Client: The site on the MPN domain of Drosophila sechellia eukaryotic translation initiation factor 3 subunit F-2 mixes greasy helical surface, charged side chains and exposed backbone. How can a 90-residue minibinder satisfy all three?

The target is VFLKPLVLFQIIDAYDRRPKGDNQVMGTLLGRTKEDHIEITNCFTVPHKEHSENKRIDLDMAYASEVLELNMFAYPNERVLGWFCTGKSVSRSASLIHDYYVRECGERQPLHLLVDASLKNQRLSTRLYCAVEMG

The starting binder is NYEFRDANGPPIEIDIFFRKVGEIDGRLFYDITYFMRLSDGEEREFNIKAYSDPETGDWFVEMSDEDRAYFEDEATRLLKRILATRLRRQ

Consultant: It must cover nonpolar surface while giving polar groups partners. All structures and binding effects here are computed, not measured. Each mutant is made from the parent, the best design so far, and compared with it.

Client: Are S39M, A75M and I82Y bad news for binding?

Consultant: Yes, predicted binding suffers greatly. In the parent, Ser39 hydrogen-bonds to the target's Val1 backbone, while binder Ala75 and Ile82, on the second helix, sit against target Phe9. Larger side chains may crowd that face, but the mutant cannot be placed reliably, so its contacts are unknown.

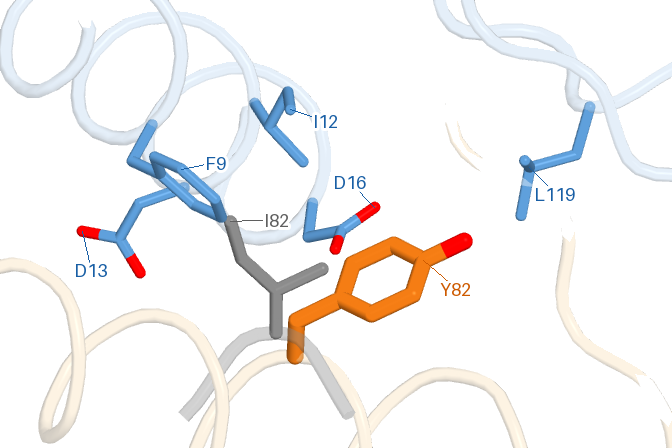
I82Y near target Phe9, Ile12 and Asp13, with the old side chain gray, the new one orange and target residues blue. In every panel, a dashed line is a polar contact in that particular model; some don't hold up in repeat predictions, and the text doesn't count them.

Client: How do I16Y, R19H and Y34V affect recognition of the target?

Consultant: Modelled recognition suffers badly. On the binder's strands, Tyr16 keeps its backbone bond to target Leu124 and reaches Leu8 and Phe9, but Val34 loses tyrosine's packing against target Pro5, Leu8 and Phe9. Binder position 19 makes little contact either way. The new ring may be a poor substitute for the lost one.

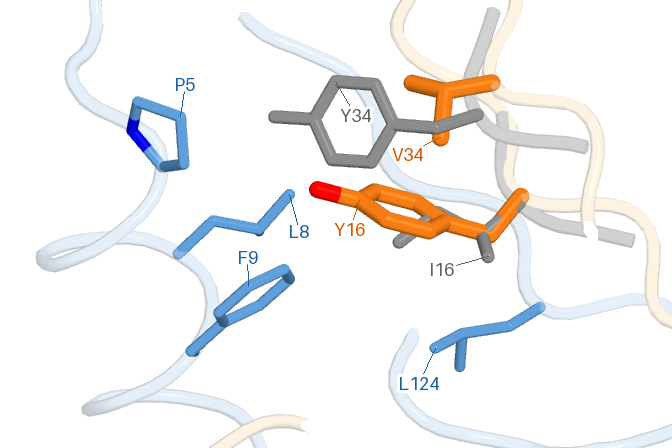
I16Y and Y34V with target Pro5, Leu8, Phe9 and Leu124.

Client: True or false: I12L with L79F strengthens binding.

Consultant: True, predicted binding improves slightly, making this the parent. Binder strand residue 12 moves from target Val1 to Leu128, while helical Phe79 meets target Phe9, as leucine did. Both stay hydrophobic, and either could contribute.

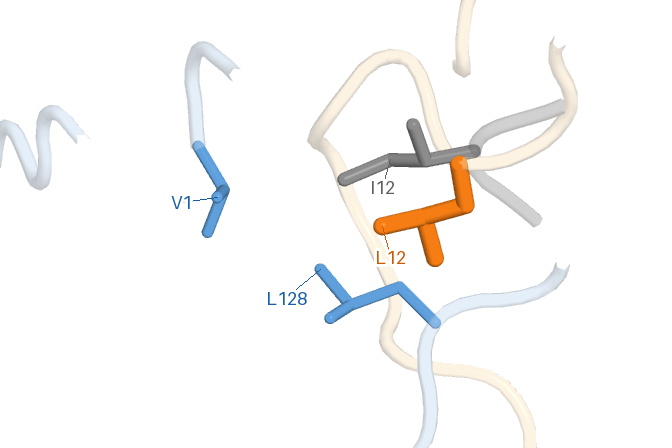
I12L with target Val1 and Leu128.

Client: Do N1F, R81Y and R86D give the target a stronger partner than the parent?

Consultant: No, a much weaker one is predicted. The binder's helical Arg81 and Arg86 form salt bridges with target Asp13 and Asp16, respectively. Tyr81 still hydrogen-bonds to that Asp13, but Asp86 hardly reaches the target, and its charge probably suits this acidic patch poorly. Binder Phe1 retains the backbone bond to target Met134.

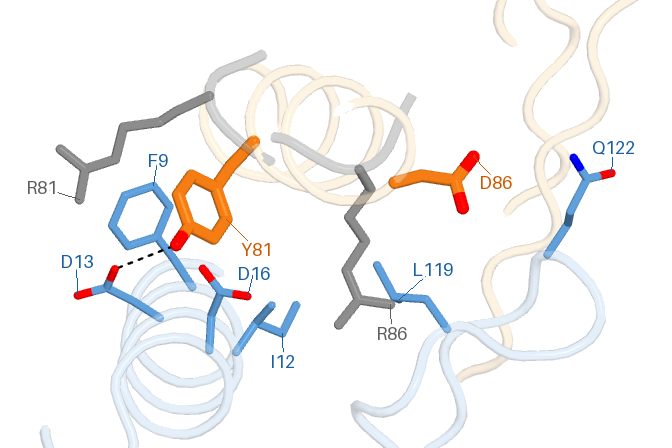
R81Y and R86D with target Asp13, Asp16 and Leu119, the old binder overlaid on the new pose.

Client: Do A7P, P11L and R86Y improve binding, or are they a liability?

Consultant: They improve predicted binding and are carried forward. Binder loop residue 7 loses its backbone bond to target Leu128, but strand residue Leu11 gains one, plus packing. Unlike proline, leucine has a backbone NH to offer. Binder Tyr86 trades the salt bridge to target Asp16 for a hydrogen bond and adds contact with Ile12. Either region could explain the gain.

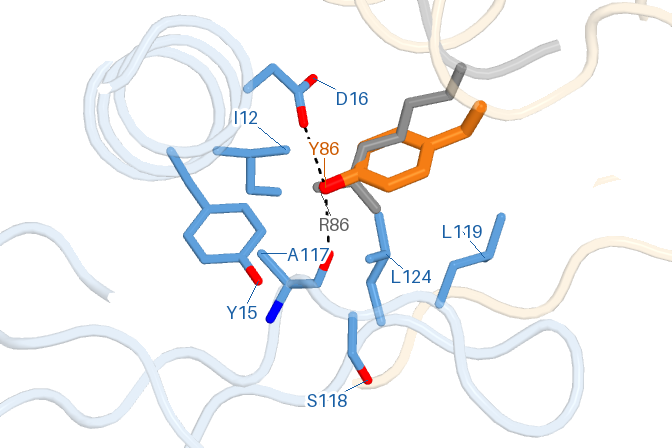
R86Y with target Ile12, Asp16, Ala117 and Leu119.

Client: Frankly, are I14L, I16F and A75I bad news?

Consultant: Yes, computed binding falls steeply. Both binder strand residues keep their backbone bonds, but Leu14 loses contact with target Leu8. Binder Ala75 nestles among target Pro5, Leu6 and Phe9, whereas isoleucine only grazes Pro5. Both mutants enlarging Ala75 fare badly, suggesting limited room, though neither isolates it.

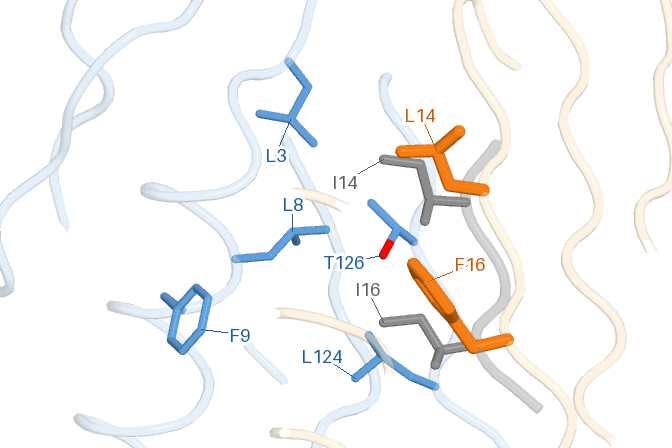
I14L and I16F with target Leu8, Leu124 and Thr126.

Client: What do P10F, L11P and E74L do to recognition?

Consultant: It suffers in the prediction. Binder Phe10 loses proline's packing against target Arg127 and Tyr129, and Pro11 gives up the backbone bond to target Leu128. Helical binder position 74 touches target Leu6 either way, so the loop and strand losses seem likelier causes.

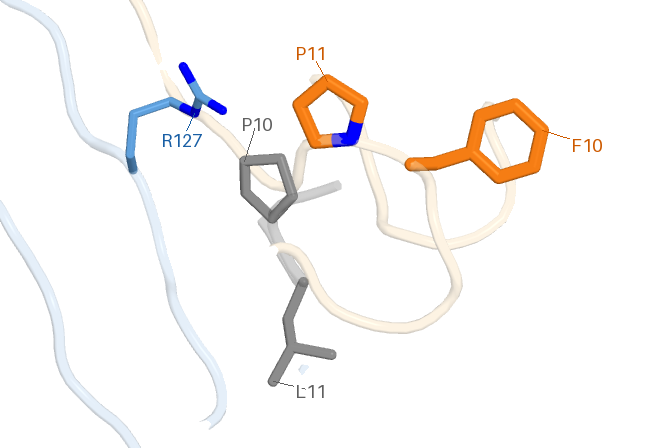
L11P and P10F with target Arg127, the old binder overlaid on the new pose.

Client: True or false: Y2S, R81D and T85Y strengthen binding.

Consultant: False; predicted binding is essentially unchanged, and the parent stays. Binder Ser2 abandons tyrosine's broad contact around target His98, and binder Asp81 loses the bridge to target Asp13. Binder Tyr85 still meets target Asp16. New contacts from binder Glu3 to target Val90 and Arg92 may compensate.

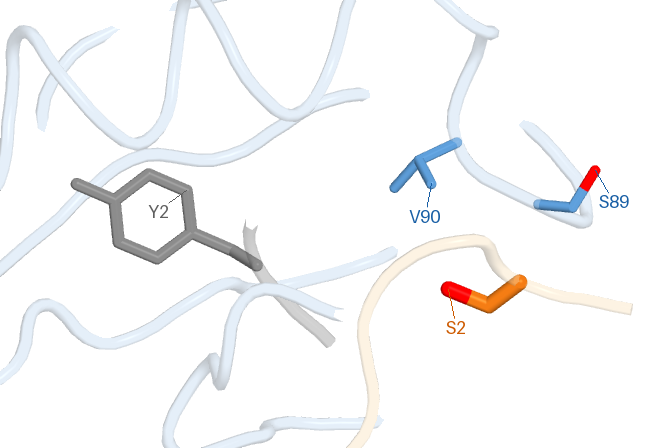
Y2S with target Ser89 and Val90, the old binder overlaid on the new pose.

Client: Would N1S, Y2R and F79L make a stronger partner?

Consultant: No, an equivalent one is predicted, so they are not kept. Binder Arg2 exchanges aromatic packing for salt bridges to target Asp99 and Glu133. The backbone bond to target Met134 passes from binder residue 1 to Glu3, suggesting an adaptable terminus. Binder Leu79 still touches target Phe9.

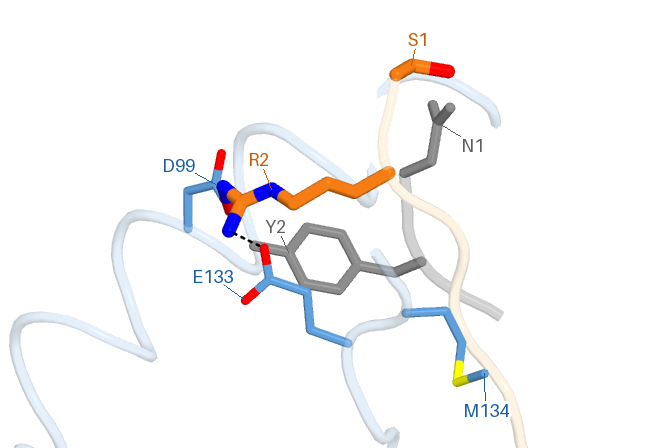
Y2R and N1S with target Asp99, Glu133 and Met134, the old binder overlaid on the new pose.

Client: Are F18N, L38F and I82L an improvement or a liability?

Consultant: A predicted liability. On the binder's first strand, Asn18 loses phenylalanine's packing against target Leu119 and Leu124 and its backbone bond to Gln122. Binder Phe38 gains target Phe2 and Pro5, while binder Leu82 keeps isoleucine's partners. Uncovering the target leucines plausibly hurts, but the pose also shifts.

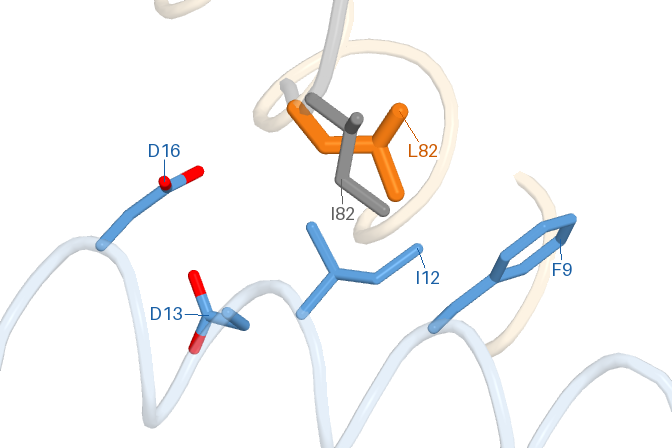
I82L with target Phe9 and Ile12.

Client: Straight answer: are R5E, Y30W and L38Q bad news?

Consultant: No, good news: predicted binding rises slightly, and this becomes the parent. All three binder positions start with little or no contact. Now loop residue Glu5 lies against target Leu114 and Tyr129. On the binder's second strand, Trp30 meets target Gln122, and Gln38 hydrogen-bonds to the target's Val1 backbone. Their contributions cannot be separated.

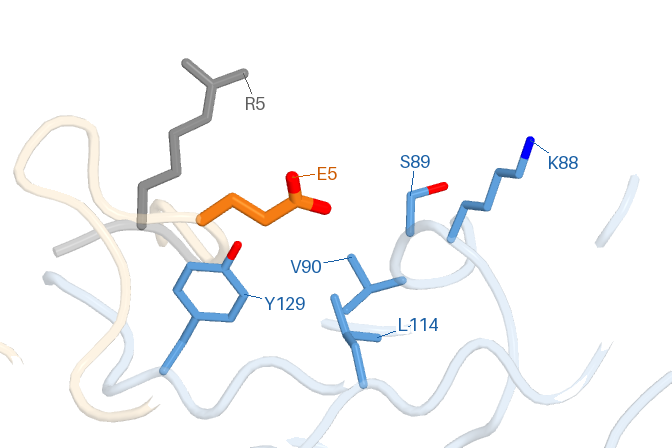
R5E with target Leu114 and Tyr129.

Client: How does recognition respond to E3I, P10Y and F71W?

Consultant: It is predicted to suffer. In the binder's loops, Ile3 and Tyr10 keep their predecessors' contacts, while Trp71 holds target Phe9 but loses Pro5. The larger ring may fit less well, though binder Phe4 also loses a hydrogen bond to target His112.

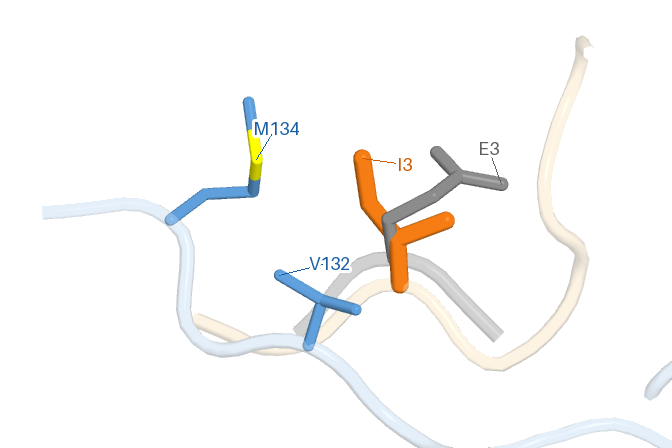
E3I with target Val132 and Met134.

Client: True or false: Y2N, D15H and F17R strengthen binding.

Consultant: False; modelled binding barely changes, so the parent stands. Binder Asn2 lets go of the target. On the binder's strand, His15 keeps the hydrogen bond to target Ser125 but loses the bridge to Arg127, and binder Arg17 puts positive charge beside target Arg123. These contacts don't explain why it costs so little.

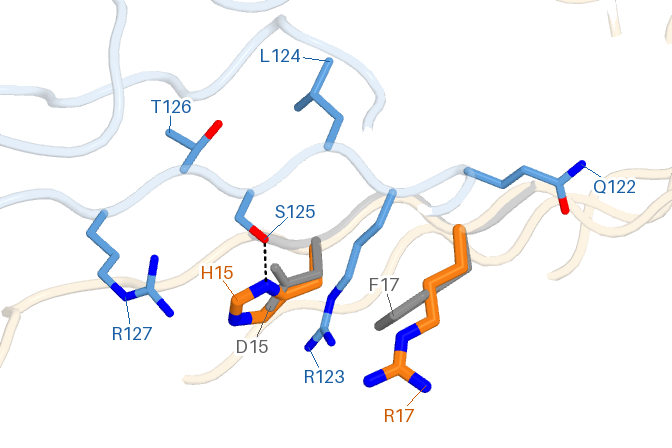
D15H and F17R with target Arg123, Ser125 and Arg127.

Client: Does I14Y with R89K give the target a stronger partner?

Consultant: No, a weaker one is expected. Binder Tyr14 keeps its backbone bond to target Thr126 and adds a hydrogen bond to Leu3, but loses Leu8. Binder position 89 has no lasting contact either way, so a poor fit of tyrosine against those leucines seems the likelier cause.

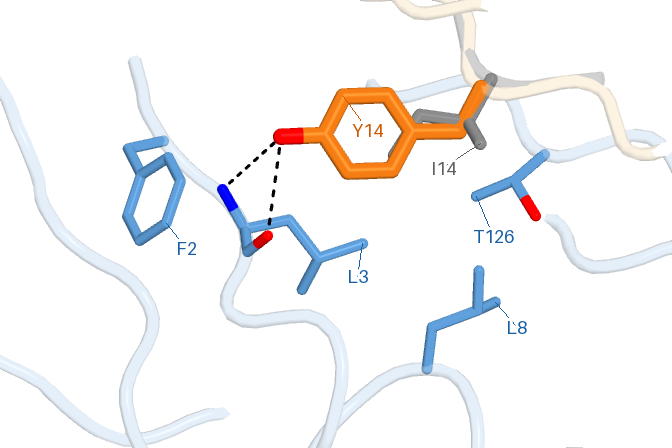
I14Y with target Leu3, Leu8 and Thr126.

Client: Does N1Y with Y2F improve binding, or is it a liability?

Consultant: It's a liability in the prediction. Binder Tyr1 keeps the backbone bond to target Met134 and adds Gly135; binder Phe2 retains target His98 and Glu133 but swaps Ala131 for Ser95. Contacts lost nearby, at binder Phe4 and Asp6, may outweigh the gains.

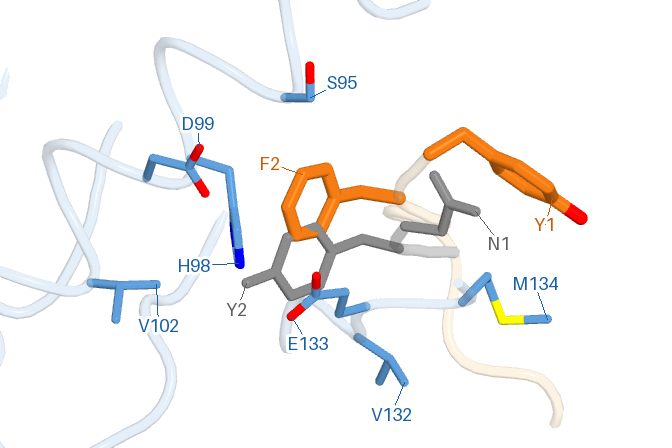
Y2F and N1Y with target Ser95, His98, Glu133 and Met134.

Client: Which design comes out best?

Consultant: The one carrying I12L, L79F, A7P, P11L, R86Y, R5E, Y30W and L38Q. It is predicted to bind far better than the start, with a confidently modelled interface.

Its sequence is NYEFEDPNGPLLEIDIFFRKVGEIDGRLFWDITYFMRQSDGEEREFNIKAYSDPETGDWFVEMSDEDRAYFEDEATRLFKRILATYLRRQ

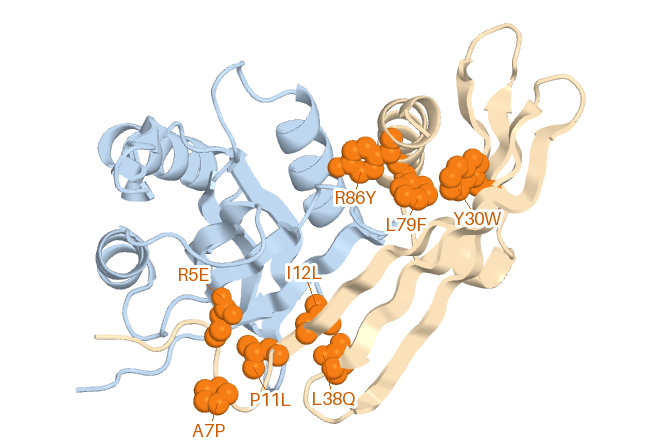
The final complex, with the target pale blue, the binder pale orange and side chains that differ from the start as orange spheres.

Client: What does this target want from a binder?

Consultant: The predictions favor a binder strand whose backbone pairs with target Gln122, Leu124, Thr126 and Leu128, bearing hydrophobic side chains: Leu11, Leu12, Ile14, Ile16 and Phe18. Around target Phe9, they favor the binder's aromatic Tyr34 and Phe71, small Ala75 and nonpolar residues at 78, 79 and 82. Binder Tyr86 offers both packing and a hydrogen bond to target Asp16, while binder Phe4 fills the patch near target His98 and His112. Binder position 2 appears more tolerant.

Because replacements come in groups, the cautions are inferences. The predictions argue against bulk at binder position 75, proline at 11, replacing Ile14, shrinking the rings at 18 or 34, and negative charge at 86.